A phenylalanine on an exposed strand marks this site on the Roadblock/LAMTOR2 domain-containing protein of Litoreibacter roseus. The binder is a 93-residue miniprotein. All structures and outcomes here are computed predictions, and none has been measured.

Target sequence: MKIVEILDQIETAFPTCHTIAFADLSTKMVLCTSSSTDVRQEDLDKLCTTMTTALDGKIASLASAEPTVEAMVFGTENVTVYLRDGDELADGLCCVCSTDVDFGALMSSAREALSQIAAQP

Starting binder: SVRRRFRRFKEKVERFGALNKAQAERILRELEEAAAREEGEEKEEEVGSTRHLIVIAQPPPDGEEEVELPESLFEFAREYRRQGIPVRFFTQN

Predicted structure:
Amino acid sequence: MKIVEILDQIETAFPTCHTIAFADLSTKMVLCTSSSTDVRQEDLDKLCTTMTTALDGKIASLASAEPTVEAMVFGTENVTVYLRDGDELADGLCCVCSTDVDFGALMSSAREALSQIAAQP
Amino acid sequence: SVRRRFRRFKEKVERFGALNKAQAERILRELEEAAAREEGEEKEEEVGSTRHLIVIAQPPPDGEEEVELPESLFEFAREYRRQGIPVRFFTQN
């Protein structure tokens, strides 16, 4: 299964998620997005910056001595969920959704997507 | 190590492509040059992972709008905590 199809499955299951992006966190670069994601490169760069700040920043250090692998950032109109996995936690996944999304189901689907991406030959 | 970063990033670009190919090529060149200069052995780093969730309310920089957290979020946080997954809430200006 191609990575775009894996990302698209999240959007199909959660129609209020309008941005799904896969990134390499070691270089802070978005590599792929879901088919319907329509954002400028400038916005993708901001997502990577926000992701690393949420997962590796001062708040994460205060929250636990263990690396943070899941975060949610709530703005005025949306929630952005961030997950990371893989070798040295360098595989990042970001979903920007409306705040009425089913958080449990979304987080489970996002974790599953990262697992599927890691399993790709 | 820089050699691991180079190999890992190169593999991802080869497997998944890159939306900005010119940027990916620049990063690959920089990592390759840095990796060639790196002295010493690669060391495997062990990553211990105890799963926890951070929730951040991030109001806009000018502070004119409030961030409201939905009730369903707190229900989800209770369920996470019941499963043994700590959930911590923060506000960041």

The binder's first strand pairs with target Glu70, Met72 and Phe74, while its first helix lies across a second patch around target Asp24 and Met29. Every edit is to the binder, and each variant is compared with the template, the best design so far.

Q: What does Gln23Leu/Ala24Ser/Ala57Glu do?

A: It is predicted to be neutral. Positions 23 and 24, in the second helix, rest on target Met29 before and after, and strand position 57 still only grazes target Phe74. The starting design remains the template.

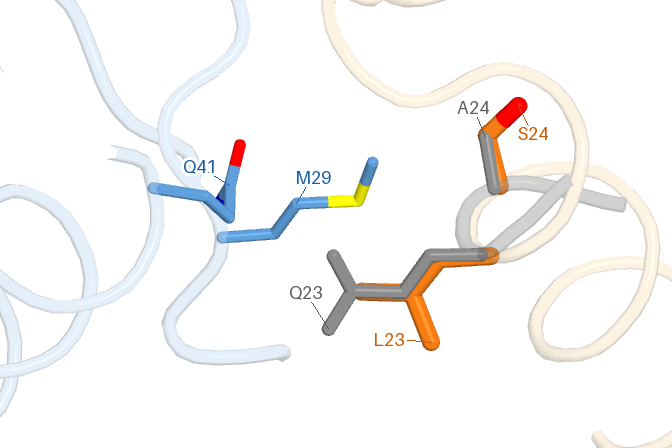
Gln23Leu and Ala24Ser near target Met29 and Gln41, with old side chains gray, new ones orange and target residues blue. In every panel, a dashed line is a polar contact in that particular model; the text follows the consensus of the predictions, so the two can differ.

Q: How does Arg15Lys fare?

A: It comes out level in the prediction and is not kept. In the first helix, arginine hydrogen-bonds to the backbone of target Ile117 and Gln120. Lysine keeps the Gln120 bond and lies against Gln120 and Pro121, apparently an even trade.

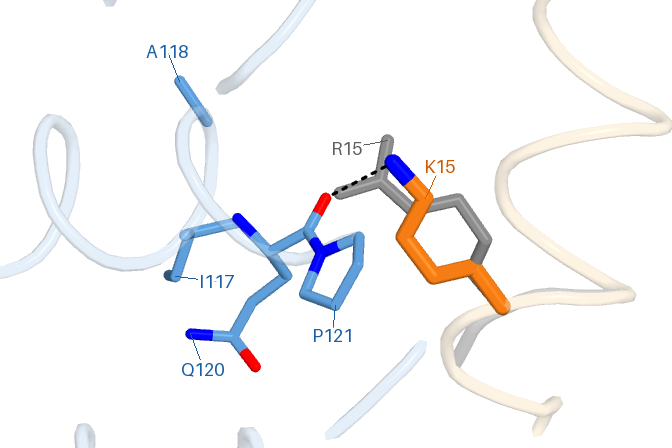
Arg15Lys with target Ile117, Gln120 and Pro121.

Q: What follows from Glu65Gln/Phe76Arg?

A: The variant is inferior by the score. Loop residue 65 loses its hydrogen bond to target Thr76. In the third helix, Phe76 covers target Met72, Phe103 and Gly104, whereas arginine retains only Gly104. A charge plausibly suits this greasy patch poorly, though the edits are not separated.

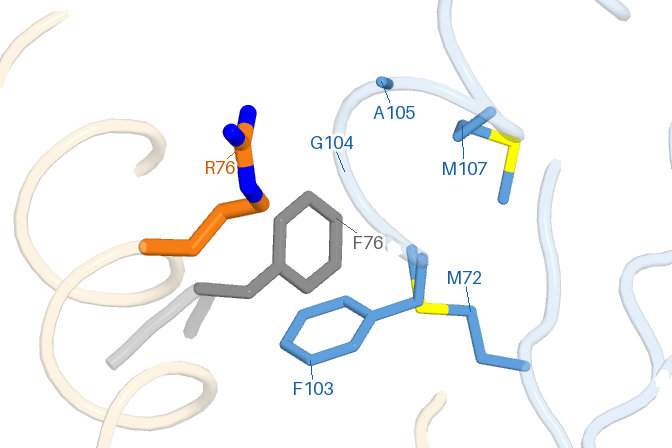
Phe76Arg with target Met72, Phe103 and Gly104.

Q: What happens with Gly48His?

A: It is predicted to be beneficial and becomes the template. The histidine merely brushes target Pro67, but nearby binder Thr50 gains backbone and side-chain hydrogen bonds to target Glu66. Replacing a flexible glycine may settle the loop into a shape that allows them.

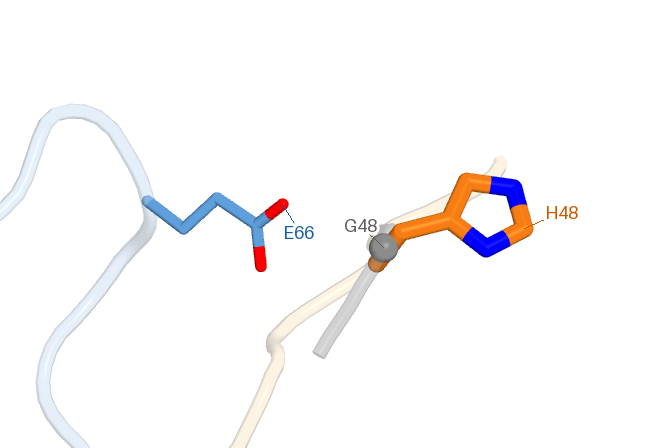
Gly48His beside target Glu66.

Q: Where does Tyr80Arg/Gln92Asn land?

A: It ties by the score, so the template stands. Tyr80, in the third helix, lies against target Glu70 and hydrogen-bonds to it and to target Arg111. Arginine replaces all this with a salt bridge to Glu70. Position 92, in the second strand, touches target Ile59 either way.

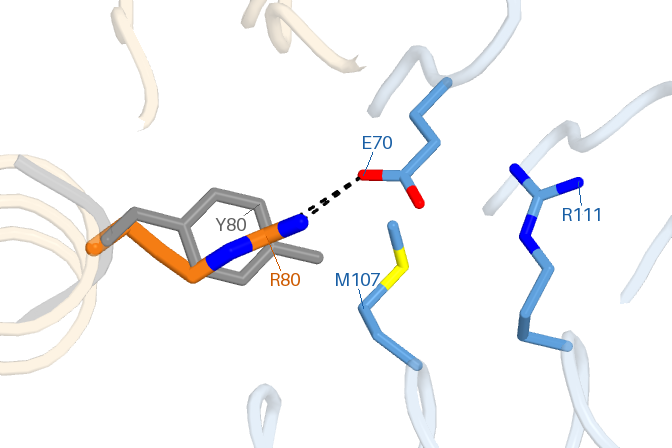
Tyr80Arg with target Glu70 and Arg111.

Q: And Leu19Ala/Tyr80Arg?

A: This pair comes out behind in the prediction. Arg80 makes the same exchange at target Glu70. Loop residue Leu19 nestles against target Leu31, Cys32 and Thr33, while the smaller alanine meets Val30, and its backbone hydrogen bond moves from Leu31 to Val30. Neither edit can be singled out here.

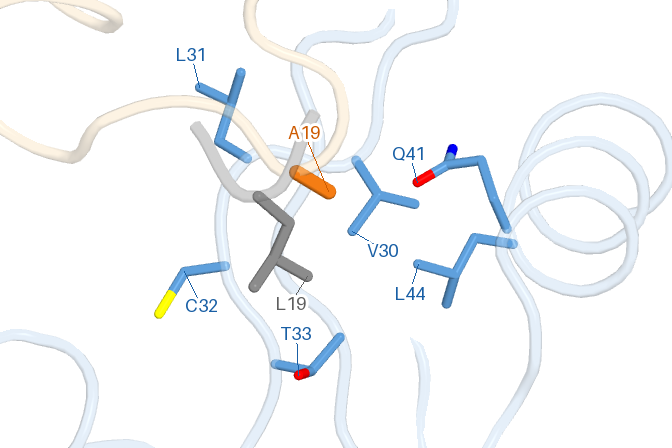
Leu19Ala with target Val30, Leu31, Cys32 and Thr33.

Q: What does Arg15Lys/Leu19Ala/Gln92Asn bring?

A: It is superior by the score, and all three edits enter the template. Ala19 gives up leucine's packing but touches target Val30 and makes backbone hydrogen bonds to both Val30 and Leu31. Lys15 keeps the bond to target Gln120 and adds contact with Pro121, and Asn92 stays on target Ile59. Closer backbone pairing may help, but each edit has also appeared without a gain, so the credit belongs to the combination.

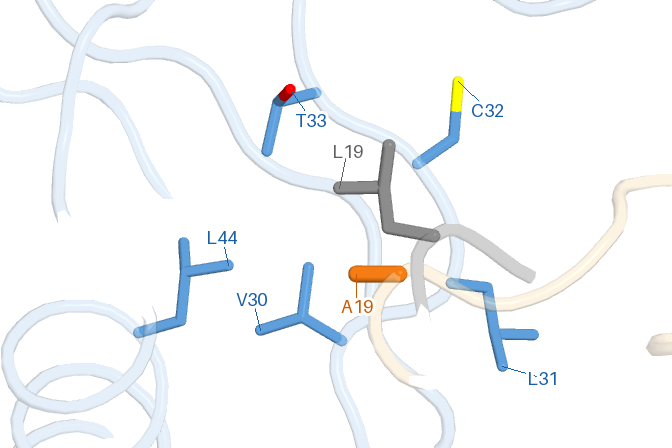
Leu19Ala with target Val30 and Leu31.

Q: How does Ser49Tyr/Val55Ile/Ala57Leu compare?

A: The prediction shows no real change, and the edits are dropped. Loop position 49 swaps a hydrogen bond to the backbone of target Pro67 for wider packing that reaches Val69 and Leu89. On the strand, Ile55 keeps target Met72 but loses Phe74, which Leu57 hardly reaches. Gains and losses may cancel.

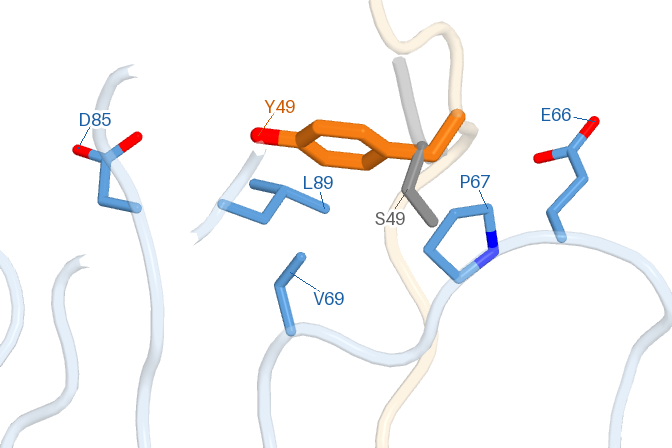
Ser49Tyr with target Pro67, Val69 and Leu89.

Q: What is the effect of Ile27Asn/Leu53Phe?

A: It is predicted to be deleterious. In the second helix, Asn27 keeps target Met29 but loses target Thr27. On the strand, Phe53 adds target Met72 and Met107 to leucine's contacts with Glu70 and Ala71. Either the polar residue or the bulkier ring could be responsible, and the extra contacts bring no net gain.

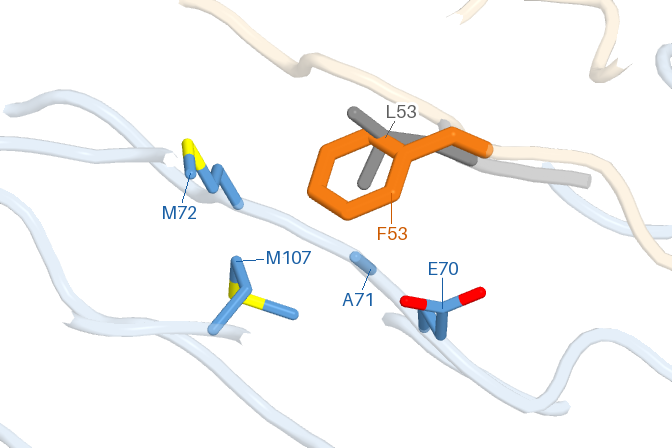
Leu53Phe with target Glu70, Ala71, Met72 and Met107.

Q: What comes of Lys15Tyr/Gly17Met/Ile54Asn?

A: It comes out far behind in the prediction. Tyr15 leaves target Gln120 and Pro121 for Ile3, and loop residue Met17 finds no lasting partner. Asn54 preserves the strand pairing and bonds to the backbone of target Ala54, but loses isoleucine's packing on target Ala60 and Thr68. An amide in this largely nonpolar spot is a likely cost, though the other edits may contribute.

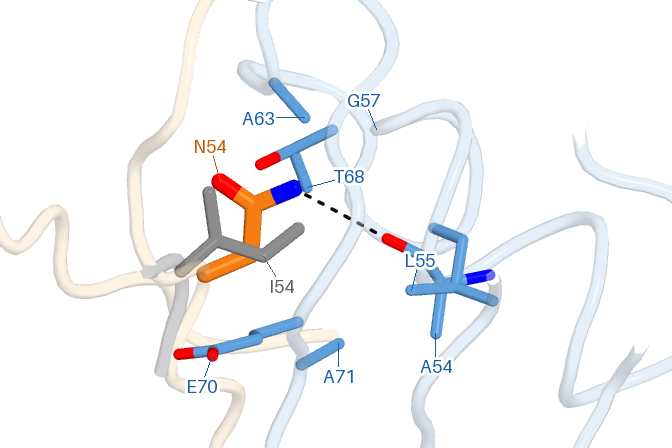
Ile54Asn with target Ala54, Thr68, Glu70 and Ala71.

Q: How does Arg4Phe/Gln23Glu do?

A: It is predicted to be neutral and is set aside. Early in the first helix, salt bridges from Arg4 to target Asp87 and Glu88 give way to a ring resting on the same residues. Glu23 still touches target Met29.

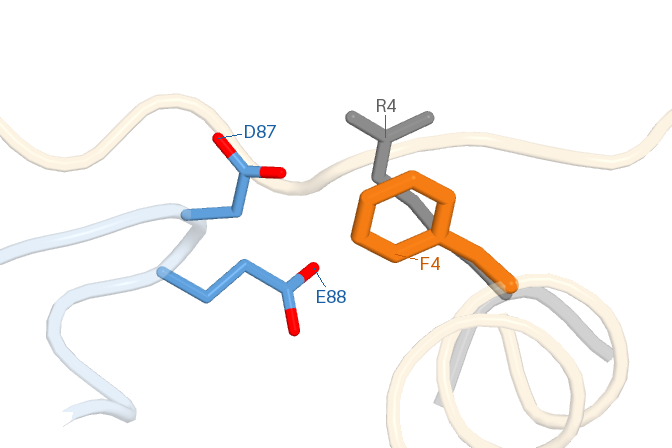
Arg4Phe with target Asp87 and Glu88.

Q: What does Tyr80Arg do alone?

A: It is inferior by the score. A salt bridge again replaces tyrosine's hydrogen bond and packing at target Glu70, and binder Phe76 loses touch with target Met72. The ring seems to offer something the charge does not, although the earlier tie alongside Gln92Asn suggests that the cost depends on context.

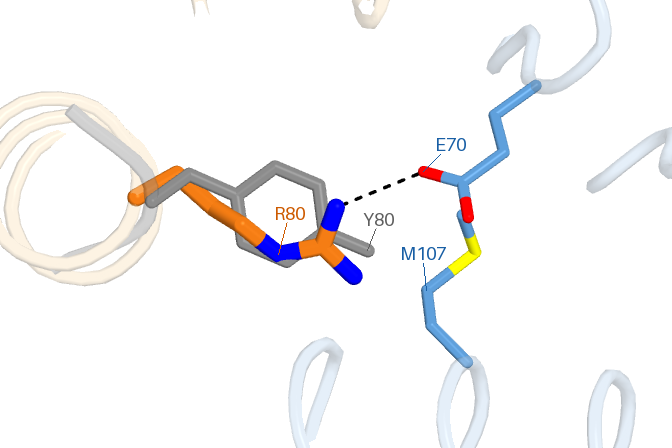
Tyr80Arg with target Glu70 and Met107.

Q: What about Phe9Met/Phe16His/Phe90Leu?

A: The variant comes out behind in the prediction. In the first helix, Met9 keeps target Asp24, Thr27 and Met29, but His16 loses target Phe22 and Ile117. In the second strand, Leu90 holds target Ile59 and loses Ala63. Reduced hydrophobic coverage is a reasonable explanation for the set as a whole.

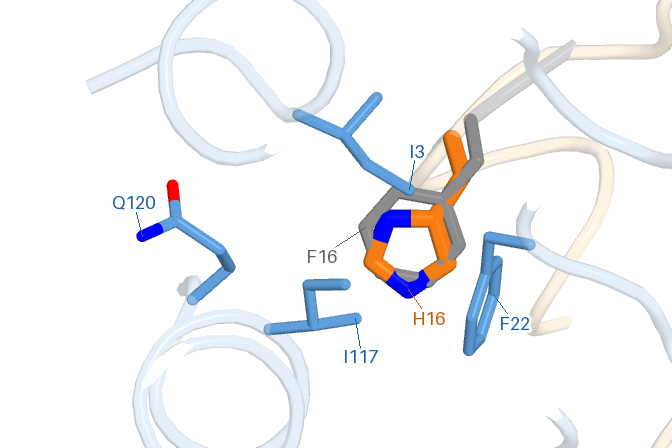
Phe16His with target Ile3, Phe22, Ile117 and Gln120.

Q: How does Arg51Phe turn out?

A: It is predicted to be strongly deleterious. Just before the first strand, Arg51 forms a salt bridge with target Glu70 while sitting near the like charge of target Arg111. Phenylalanine removes both interactions and lies on target Val69 and Glu70. The bridge appears to be worth much more than the new packing or any relief from repulsion.

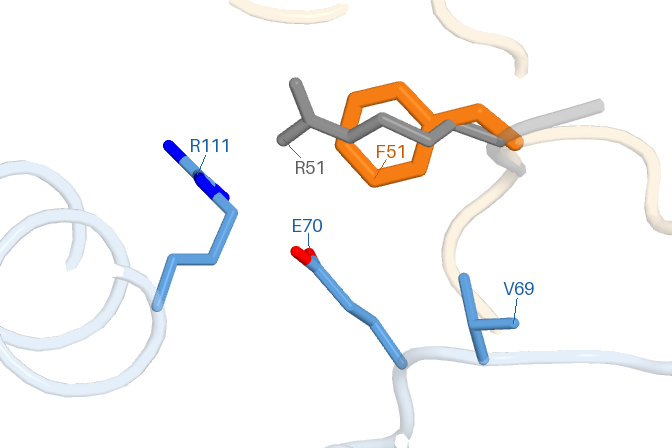
Arg51Phe with target Val69, Glu70 and Arg111.

Q: What results from Arg4Phe/Thr91Glu?

A: It comes out ahead in the prediction and becomes the template. Phe4 again trades salt bridges for packing on target Asp87 and Glu88, and binder loop residues Glu44 and Glu45 gain contacts there, including a hydrogen bond from the Glu45 backbone to Glu88. Strand position 91 has no stable target contact before or after. Since Arg4Phe tied when paired with Gln23Glu, the contacts do not reveal which edit matters.

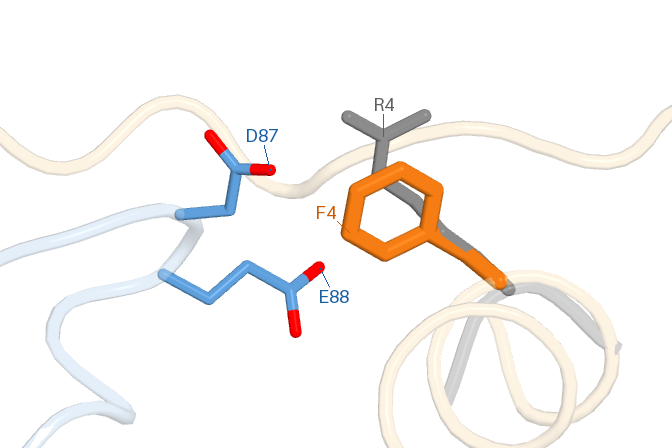
Arg4Phe beside target Asp87 and Glu88.

Q: What does Glu65Leu change?

A: It is level by the score and is not adopted. Leucine stays against target Thr76 without glutamate's hydrogen bond, which suggests that the bond is dispensable when packing remains.

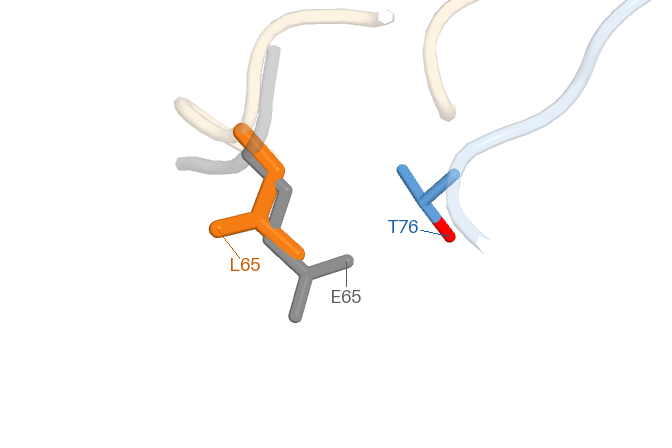
Glu65Leu beside target Thr76.

Q: How does Lys15Arg/Gln23Arg/Leu31Thr fare?

A: It is predicted to be deleterious. Arg23 adds a salt bridge to target Asp45 and hydrogen bonds to the backbone of target Thr27 and Lys28. However, Arg15 loses the bond to target Gln120, second-helix position 31 loses its faint contact with Thr27, and binder Glu44 and Glu45 lose contacts with the target's acidic loop. No single cause stands out.

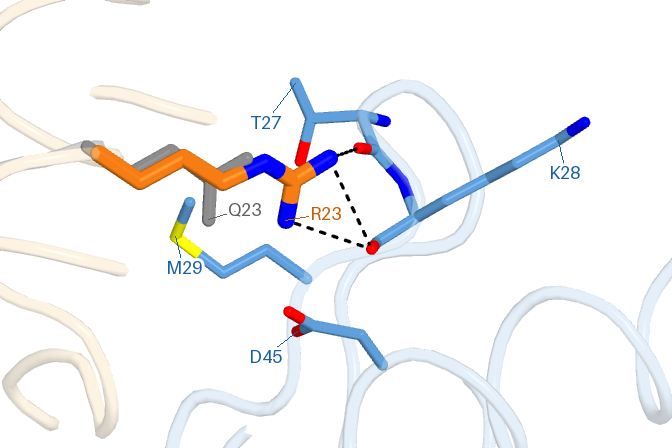
Gln23Arg with target Thr27, Lys28, Met29 and Asp45.

Q: What happens with Lys12Gln/Leu69Phe?

A: The pair is inferior by the score. Lys12, in the first helix, forms salt bridges with target Asp24 and Asp91. Glutamine keeps the packing on target Leu31 but offers the acids only a hydrogen bond to Asp91. Loop position 69 touches target Phe74 either way, so the lost charge is the likelier cause, though it is not tested alone.

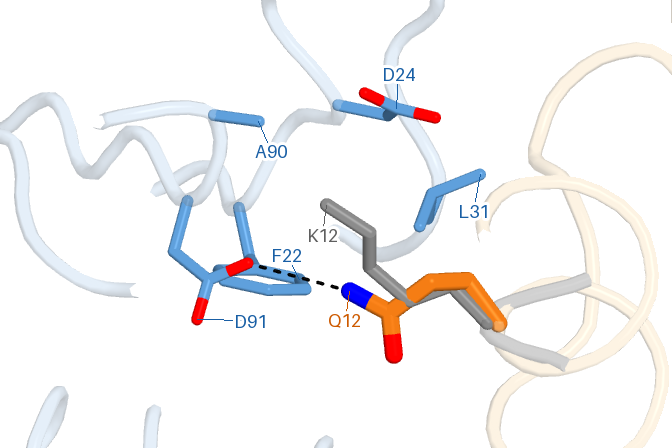
Lys12Gln with target Asp24, Leu31 and Asp91.

Q: Where does Thr50Lys/Glu65His land?

A: It comes out behind in the prediction. Lys50 keeps the backbone hydrogen bond to target Glu66 but loses threonine's side-chain bond, and forms no salt bridge in return. His65 lets go of target Thr76 altogether. Either loop could account for the decline.

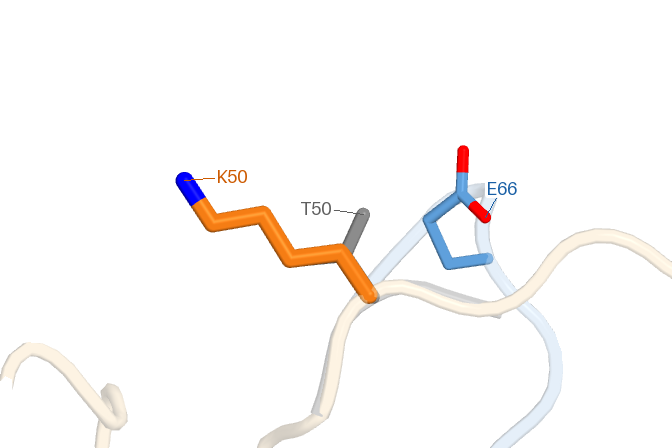
Thr50Lys beside target Glu66.

The best design carries Arg4Phe/Arg15Lys/Leu19Ala/Gly48His/Thr91Glu/Gln92Asn. It comes out far ahead of the start in the prediction, and its interface is modelled with confidence.

Final binder: SVRFRFRRFKEKVEKFGAANKAQAERILRELEEAAAREEGEEKEEEVHSTRHLIVIAQPPPDGEEEVELPESLFEFAREYRRQGIPVRFFENN

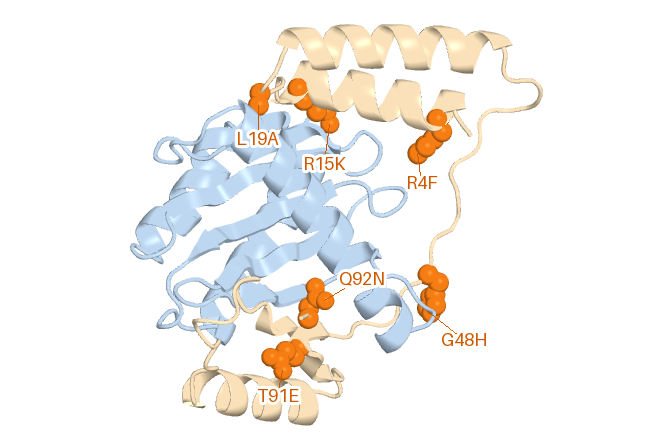
The final complex, with the target pale blue, the binder pale orange and side chains that differ from the start as orange spheres.

The predictions favor a binder that pairs its backbone with target Glu70, Met72 and Phe74 through positions 54, 56 and 58, and surrounds that pairing with hydrophobic side chains. Binder Ile54, Ile56 and Phe90 cover the patch around target Ile59, Ala60 and Ala63, Phe76 covers target Met72 and Phe103, and Phe16 meets target Phe22 and Ile117. Variants with polar residues at 16, 54 or 76 all fall behind, though always in company with other edits.

Around this core, the predictions favor arginine at 51 and tyrosine at 80 for target Glu70, and histidine over glycine at 48, the preferences best supported by single edits. Combined edits also point to lysine at 12 for target Asp24 and Asp91, threonine at 50 for target Glu66, and a residue at 65 that stays against target Thr76. Alanine at 19 and phenylalanine at 4 are favored only in particular combinations. Above all, the predictions argue against trading the salt bridge at 51 for a ring, and against assuming that extra contacts or a new charge pair will improve a design.